# Redesigning a minibinder for a bacterial PAS domain protein

The target is a bacterial PAS domain S-box-containing protein.

Target sequence: MKNEKGDFTNANMLRKKAEKQLKESQGRESGTPLTNDVNKLLHELQVHQIELEMQNEELHQAYETAEKALKKYTMLYDLSPLGYFSLDPDGAICEVNFTGADLLRERRFSLINSNFKLFIAEESKTAFNDFFSKIYTSNAKESCEIMLGYDDKNLCRVYVEGVVTEDEQKCLLSVVNISKFTKD

Starting minibinder: MTKEERKKRIKELEKIAEKLIEMGKLEKAIDILEELNEELKEAESGEELIEIIRIHLKIAKKIVEKIKELL

Every structure and binding outcome here is a computed prediction, with no measured affinity behind it.

## Round 1: S45K

S45K is predicted to destabilize the complex. It puts a long, positive side chain in place of a small polar one in a binder loop. The model cannot dock either this variant or its parent, the starting design, with confidence, so no contact explains the drop.

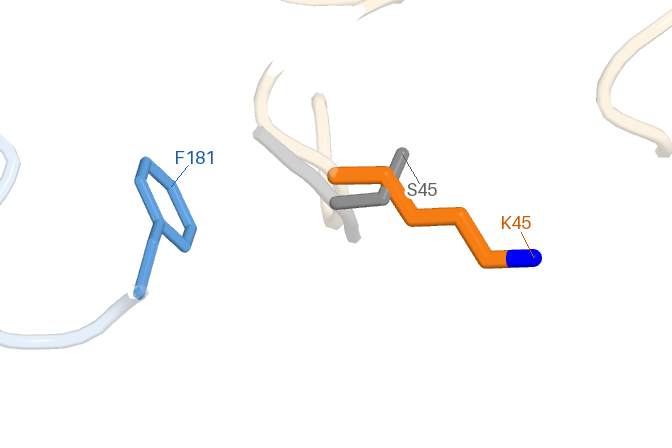
S45K near target F181, with the old side chain in gray, the new one in orange and target residues in blue. The close-ups each come from a single predicted structure, whose polar contacts are dashed; only those that persist from model to model count as bonds in the text.

## Round 2: L40F + H56F

With L40F + H56F, the model finds binding less likely. The changes add phenyl rings to binder helices 2 and 3, and the second removes histidine's ability to hydrogen bond. The placement stays uncertain, and neither change can be blamed alone.

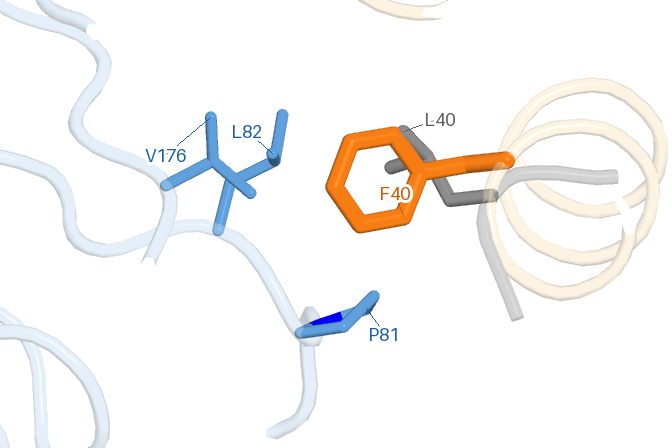
L40F with target P81, L82 and V176.

## Round 3: L70K + L71Q

L70K + L71Q also lowers the predicted chance of binding. The binder's last two residues turn from hydrophobic to polar. That may remove useful packing surface, though there is no reliable pose to check.

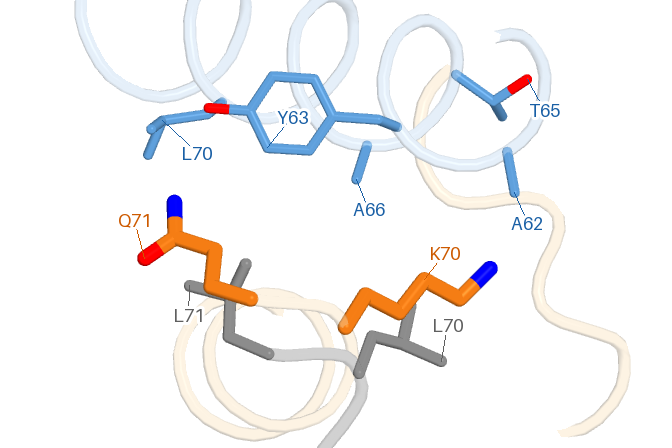
L70K + L71Q near target Y63, A66 and L70.

## Round 4: I67Y

I67Y is expected to destabilize the complex. A branched aliphatic residue late in binder helix 3 becomes a larger ring with a polar tip. The docking is too doubtful to show whether size or polarity matters.

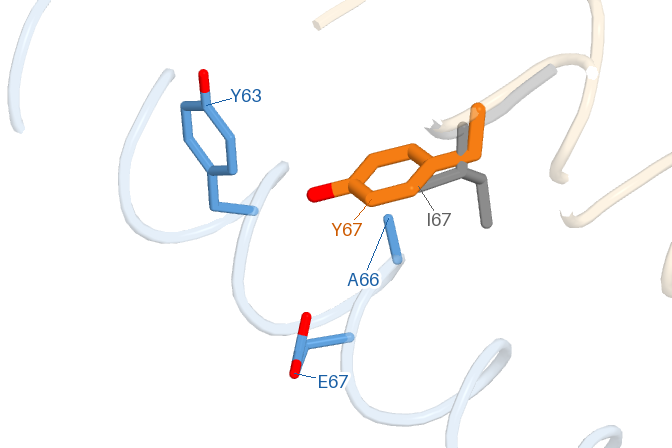
I67Y near target Y63, A66 and E67, with the old binder laid onto the new pose.

## Round 5: L26G + R54S

By the model, L26G + R54S is less likely to bind. Binder helix 2 loses a leucine and helix 3 a positive charge. Glycine tends to loosen helices, which could contribute, but the interface remains unresolved.

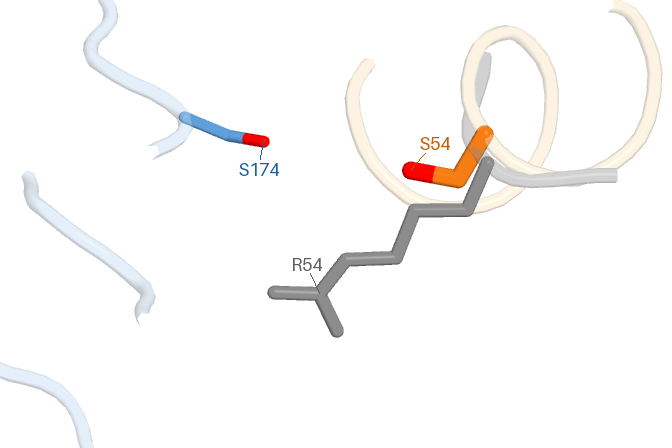
R54S near target S174, with the old binder overlaid on the new pose.

## Round 6: L33F + I67F

The pair L33F + I67F is predicted to make the complex less stable. Binder helices 2 and 3 each gain an aromatic ring, without a dependable pose emerging. Both variants with a ring at binder position 67 fare poorly, hinting at unwelcome bulk, although L33F confounds this one.

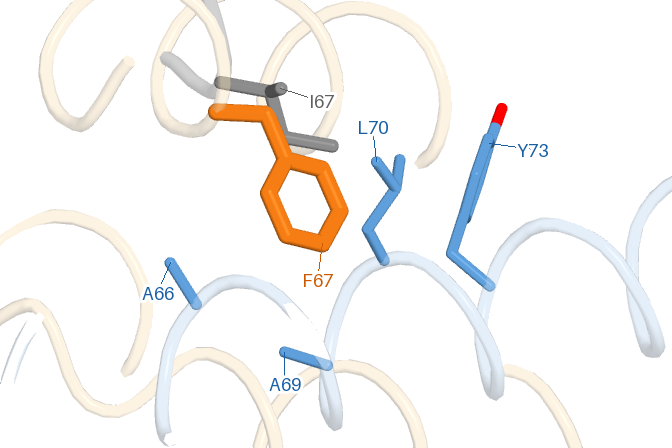
I67F beside target A66, A69, L70 and Y73.

## Round 7: E34R + A43F

E34R + A43F leaves the binder less likely to bind in the model. One change reverses a charge on its second helix, and the other puts a large hydrophobe in the following loop. No trustworthy contacts separate their effects.

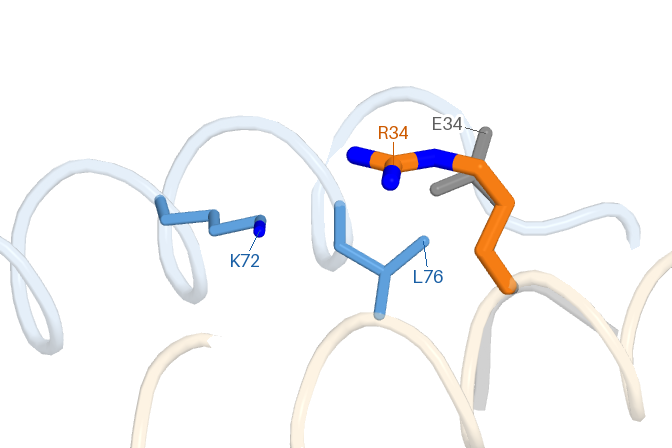
E34R with target K72 and L76.

## Round 8: I30Y + R54F

The model expects I30Y + R54F to destabilize the complex. Rings replace an isoleucine in binder helix 2 and an arginine in helix 3. As in round 5, losing R54 accompanies a drop, but each time with a second change and an uncertain pose.

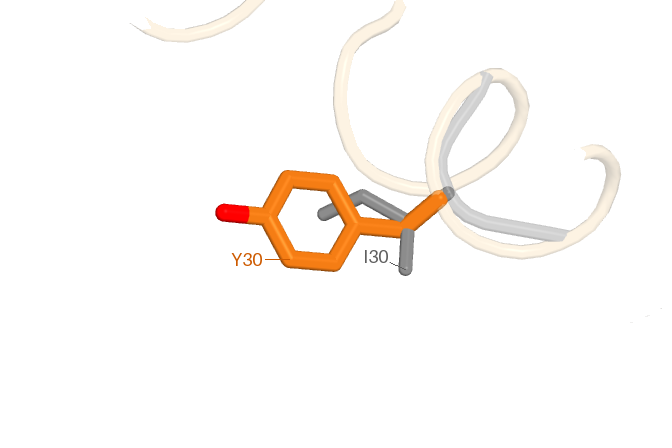
I30Y, with the old binder laid onto the new pose and no target residue close enough to draw.

## Round 9: I30Y + E65H

Binding is again predicted to be less likely with I30Y + E65H. This time the tyrosine comes with the loss of a negative charge on binder helix 3. Its presence in both pairs makes it a suspect, though the model settles on no pose that could confirm this.

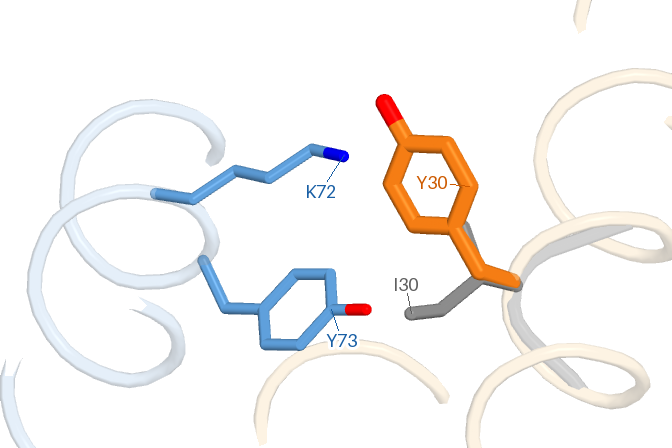
I30Y near target K72 and Y73, with the old binder superimposed on the new pose.

## Round 10: I50V

I50V leaves predicted binding about where it was. The valine, one carbon smaller, rests against Y159 on a target strand. The parent has no reliable contacts for comparison, and the change is not kept.

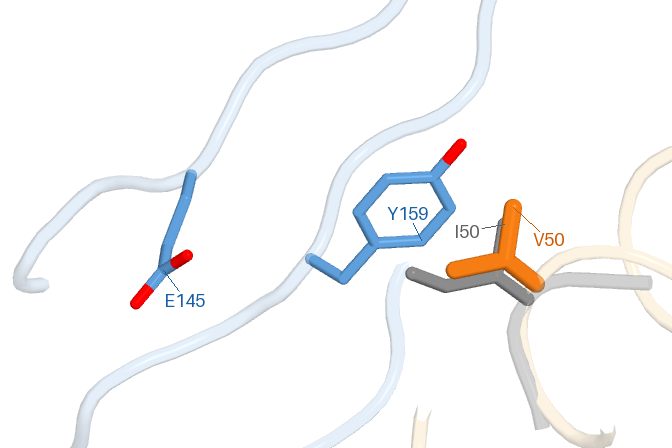
I50V with target E145 and Y159.

## Round 11: S45D + E65Y

S45D + E65Y makes little difference to the modelled stability of the complex. The binder gains a negative charge in a loop and trades another for a ring on helix 3. Its position on the target is still unclear, and the parent stays.

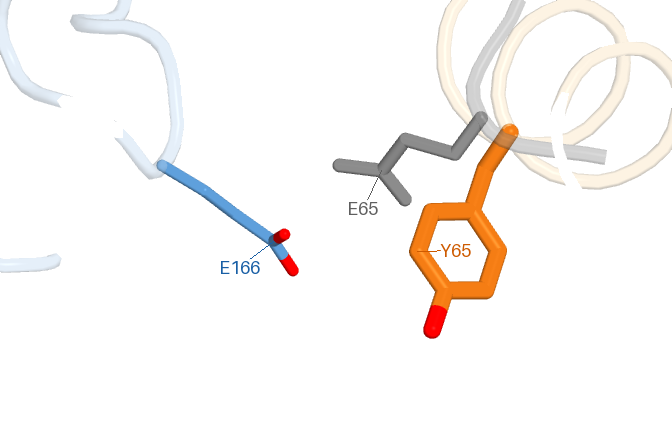
E65Y near target E166.

## Round 12: E44R + L70F

By the model, E44R + L70F is about as likely to bind as the parent. Reversing a loop charge and enlarging a hydrophobe near the binder's end yields no convincing pose. The starting design remains the parent.

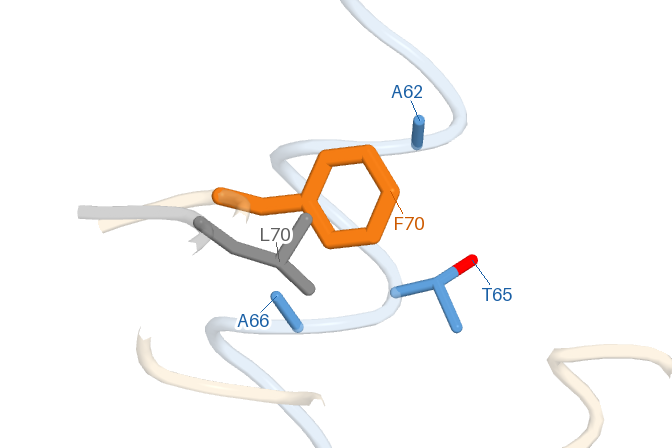
L70F near target A62, T65 and A66.

## Round 13: K41R

K41R is predicted to stabilize the complex. With lysine at this helix 2 position, the binder has no dependable placement. Arginine hydrogen bonds to the backbone of target L79 and packs against target P81, where a helix gives way to a loop.

Both side chains are positive, so shape probably matters more than charge. Arginine's flat guanidinium group reaches farther and offers more donors to a backbone carbonyl, which may help fix the binder in place. K41R is carried forward.

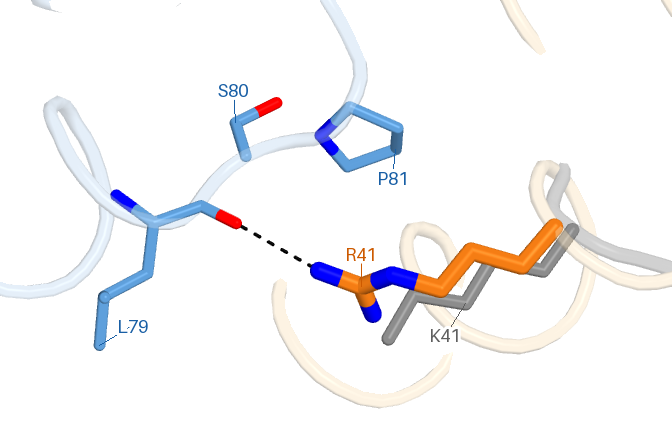
K41R with target L79, S80 and P81.

## Round 14: G46P + I53M

G46P + I53M makes binding far more likely, by the model. At the start of binder helix 3, glycine only grazes target F181, whereas proline packs against it. Proline suits a helix's first turn and offers a nonpolar ring to the aromatic one.

Further along, binder I53 already touches target L82, Y159 and V176. Methionine keeps these and also reaches E161 and S174, plausibly because its flexible, unbranched chain can spread over the strands. Binder L57 shifts from target E161 to L82 and Y84, and binder I67 meets target L70. The credit cannot be divided between the changes, and both enter the parent.

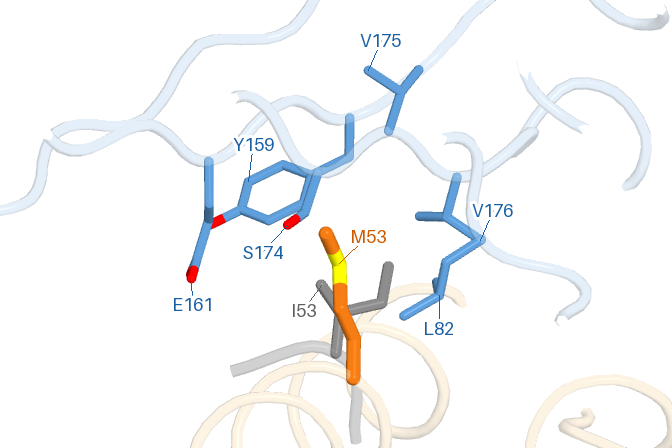
I53M among target L82, Y159, E161, S174 and V176.

## Round 15: L26F + E44K

L26F + E44K is predicted to destabilize the complex severely. In binder helix 2, F26 lies against target A69 just as leucine does, and loop residue 44 only brushes target F181 with either charge. Packing on target L76 passes from binder L33 to I30.

The larger ring may nudge helix 2, or the charge reversal may be unfavorable, but these modest contact differences do not explain so large a fall. Neither change is kept.

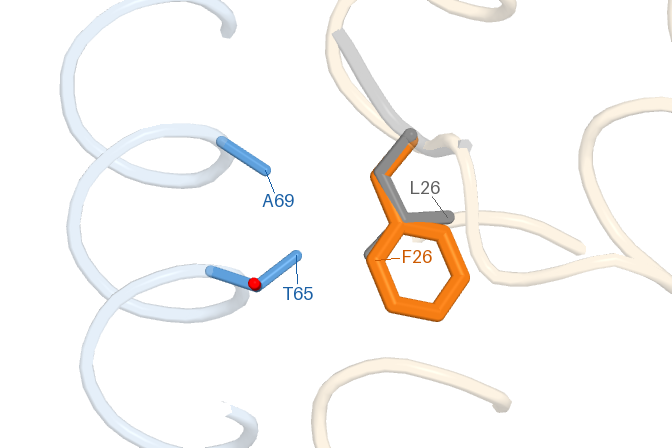
L26F beside target T65 and A69.

## Round 16: L57T

L57T has essentially no effect on predicted binding. Leucine in binder helix 3 packs against target L82, Y84 and S174. The shorter threonine loses Y84 and only skims the other two, suggesting that leucine's bulk is not essential here. The parent is unchanged.

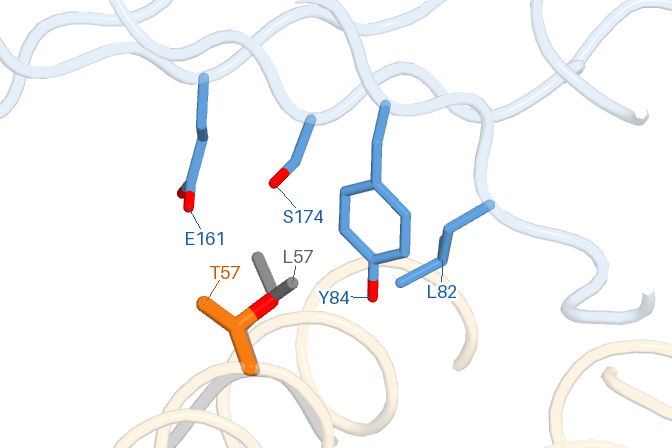
L57T with target L82, Y84, E161 and S174.

## Round 17: L33F + L57T

Together, L33F + L57T are predicted to stabilize the complex. Binder F33 keeps leucine's partners, target Y73 and L76, but presents a broader face. T57 now hydrogen bonds to target Y84 and S174, bonds to Y84 through the backbone too, and packs on its ring.

Nearby, binder H56 gains packing and a hydrogen bond with target Y84, and binder N37 bonds to the backbone of target L76. Binder E27 loses its contacts with target K72.

Since L57T alone is neutral on this parent, the gain appears to need L33F, perhaps because the ring reseats the binder so that threonine's hydroxyl finds partners. L33F is never tested alone, and its poor showing in round 6 comes with I67F on a different parent. Both changes are kept.

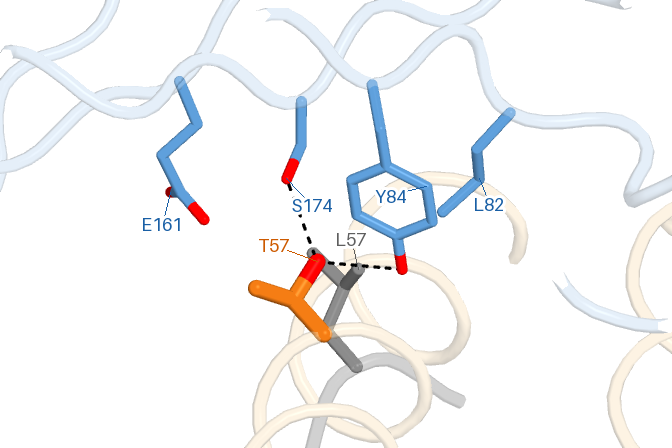
L57T, made alongside L33F, with target L82, Y84, E161 and S174.

## What this target wants

The best design carries L33F + K41R + G46P + I53M + L57T. It has a confidently modelled interface and is predicted to be far more likely to bind than the start.

Final minibinder: MTKEERKKRIKELEKIAEKLIEMGKLEKAIDIFEELNEELREAESPEELIEIMRIHTKIAKKIVEKIKELL

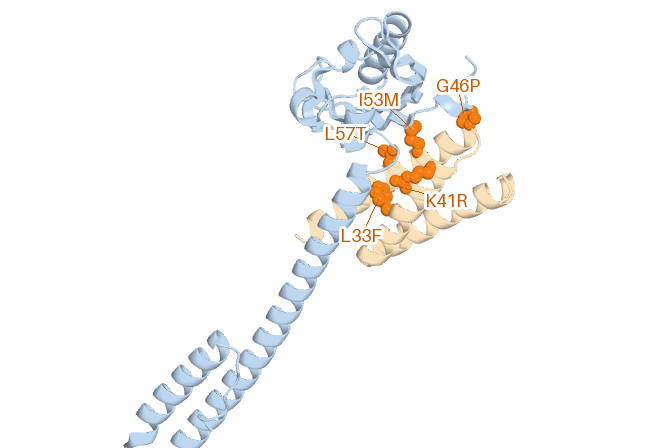
The final complex, with the target in pale blue, the binder in pale orange and side chains that differ from the start as orange spheres.

Along the target's helical face, the predictions favor hydrophobic packing. Binder L26, I30, F33, A60, I63, V64 and I67 cover target A69, L70, Y73 and L76, while binder L70 and L71 extend the patch to target A66 and Y63. At the edge, acidic binder E27 and D31 pair with target K68 and K72.

Around the target's S80–L82 loop, they favor side chains that bond to exposed backbone. Binder N37 and R41 reach target L76 and L79, with binder L40 packed on P81 and L82. Arginine at 41 is the one gain traced to a single change.

Over the target's strands, the preferred mix is a flexible hydrophobe at binder position 53 with polar neighbors: R54 for target Y159 and E161, H56 for Y84 and, alongside F33, T57 for Y84 and S174. Binder P46 and L49 supply nonpolar cover for target F181.

The predictions disfavor tyrosine at binder position 67 and lysine at 45, at least on the poorly docked starting design. Paired changes add more tentative warnings against rings at 30, losing R54, a polar binder tail and, most sharply, L26F + E44K.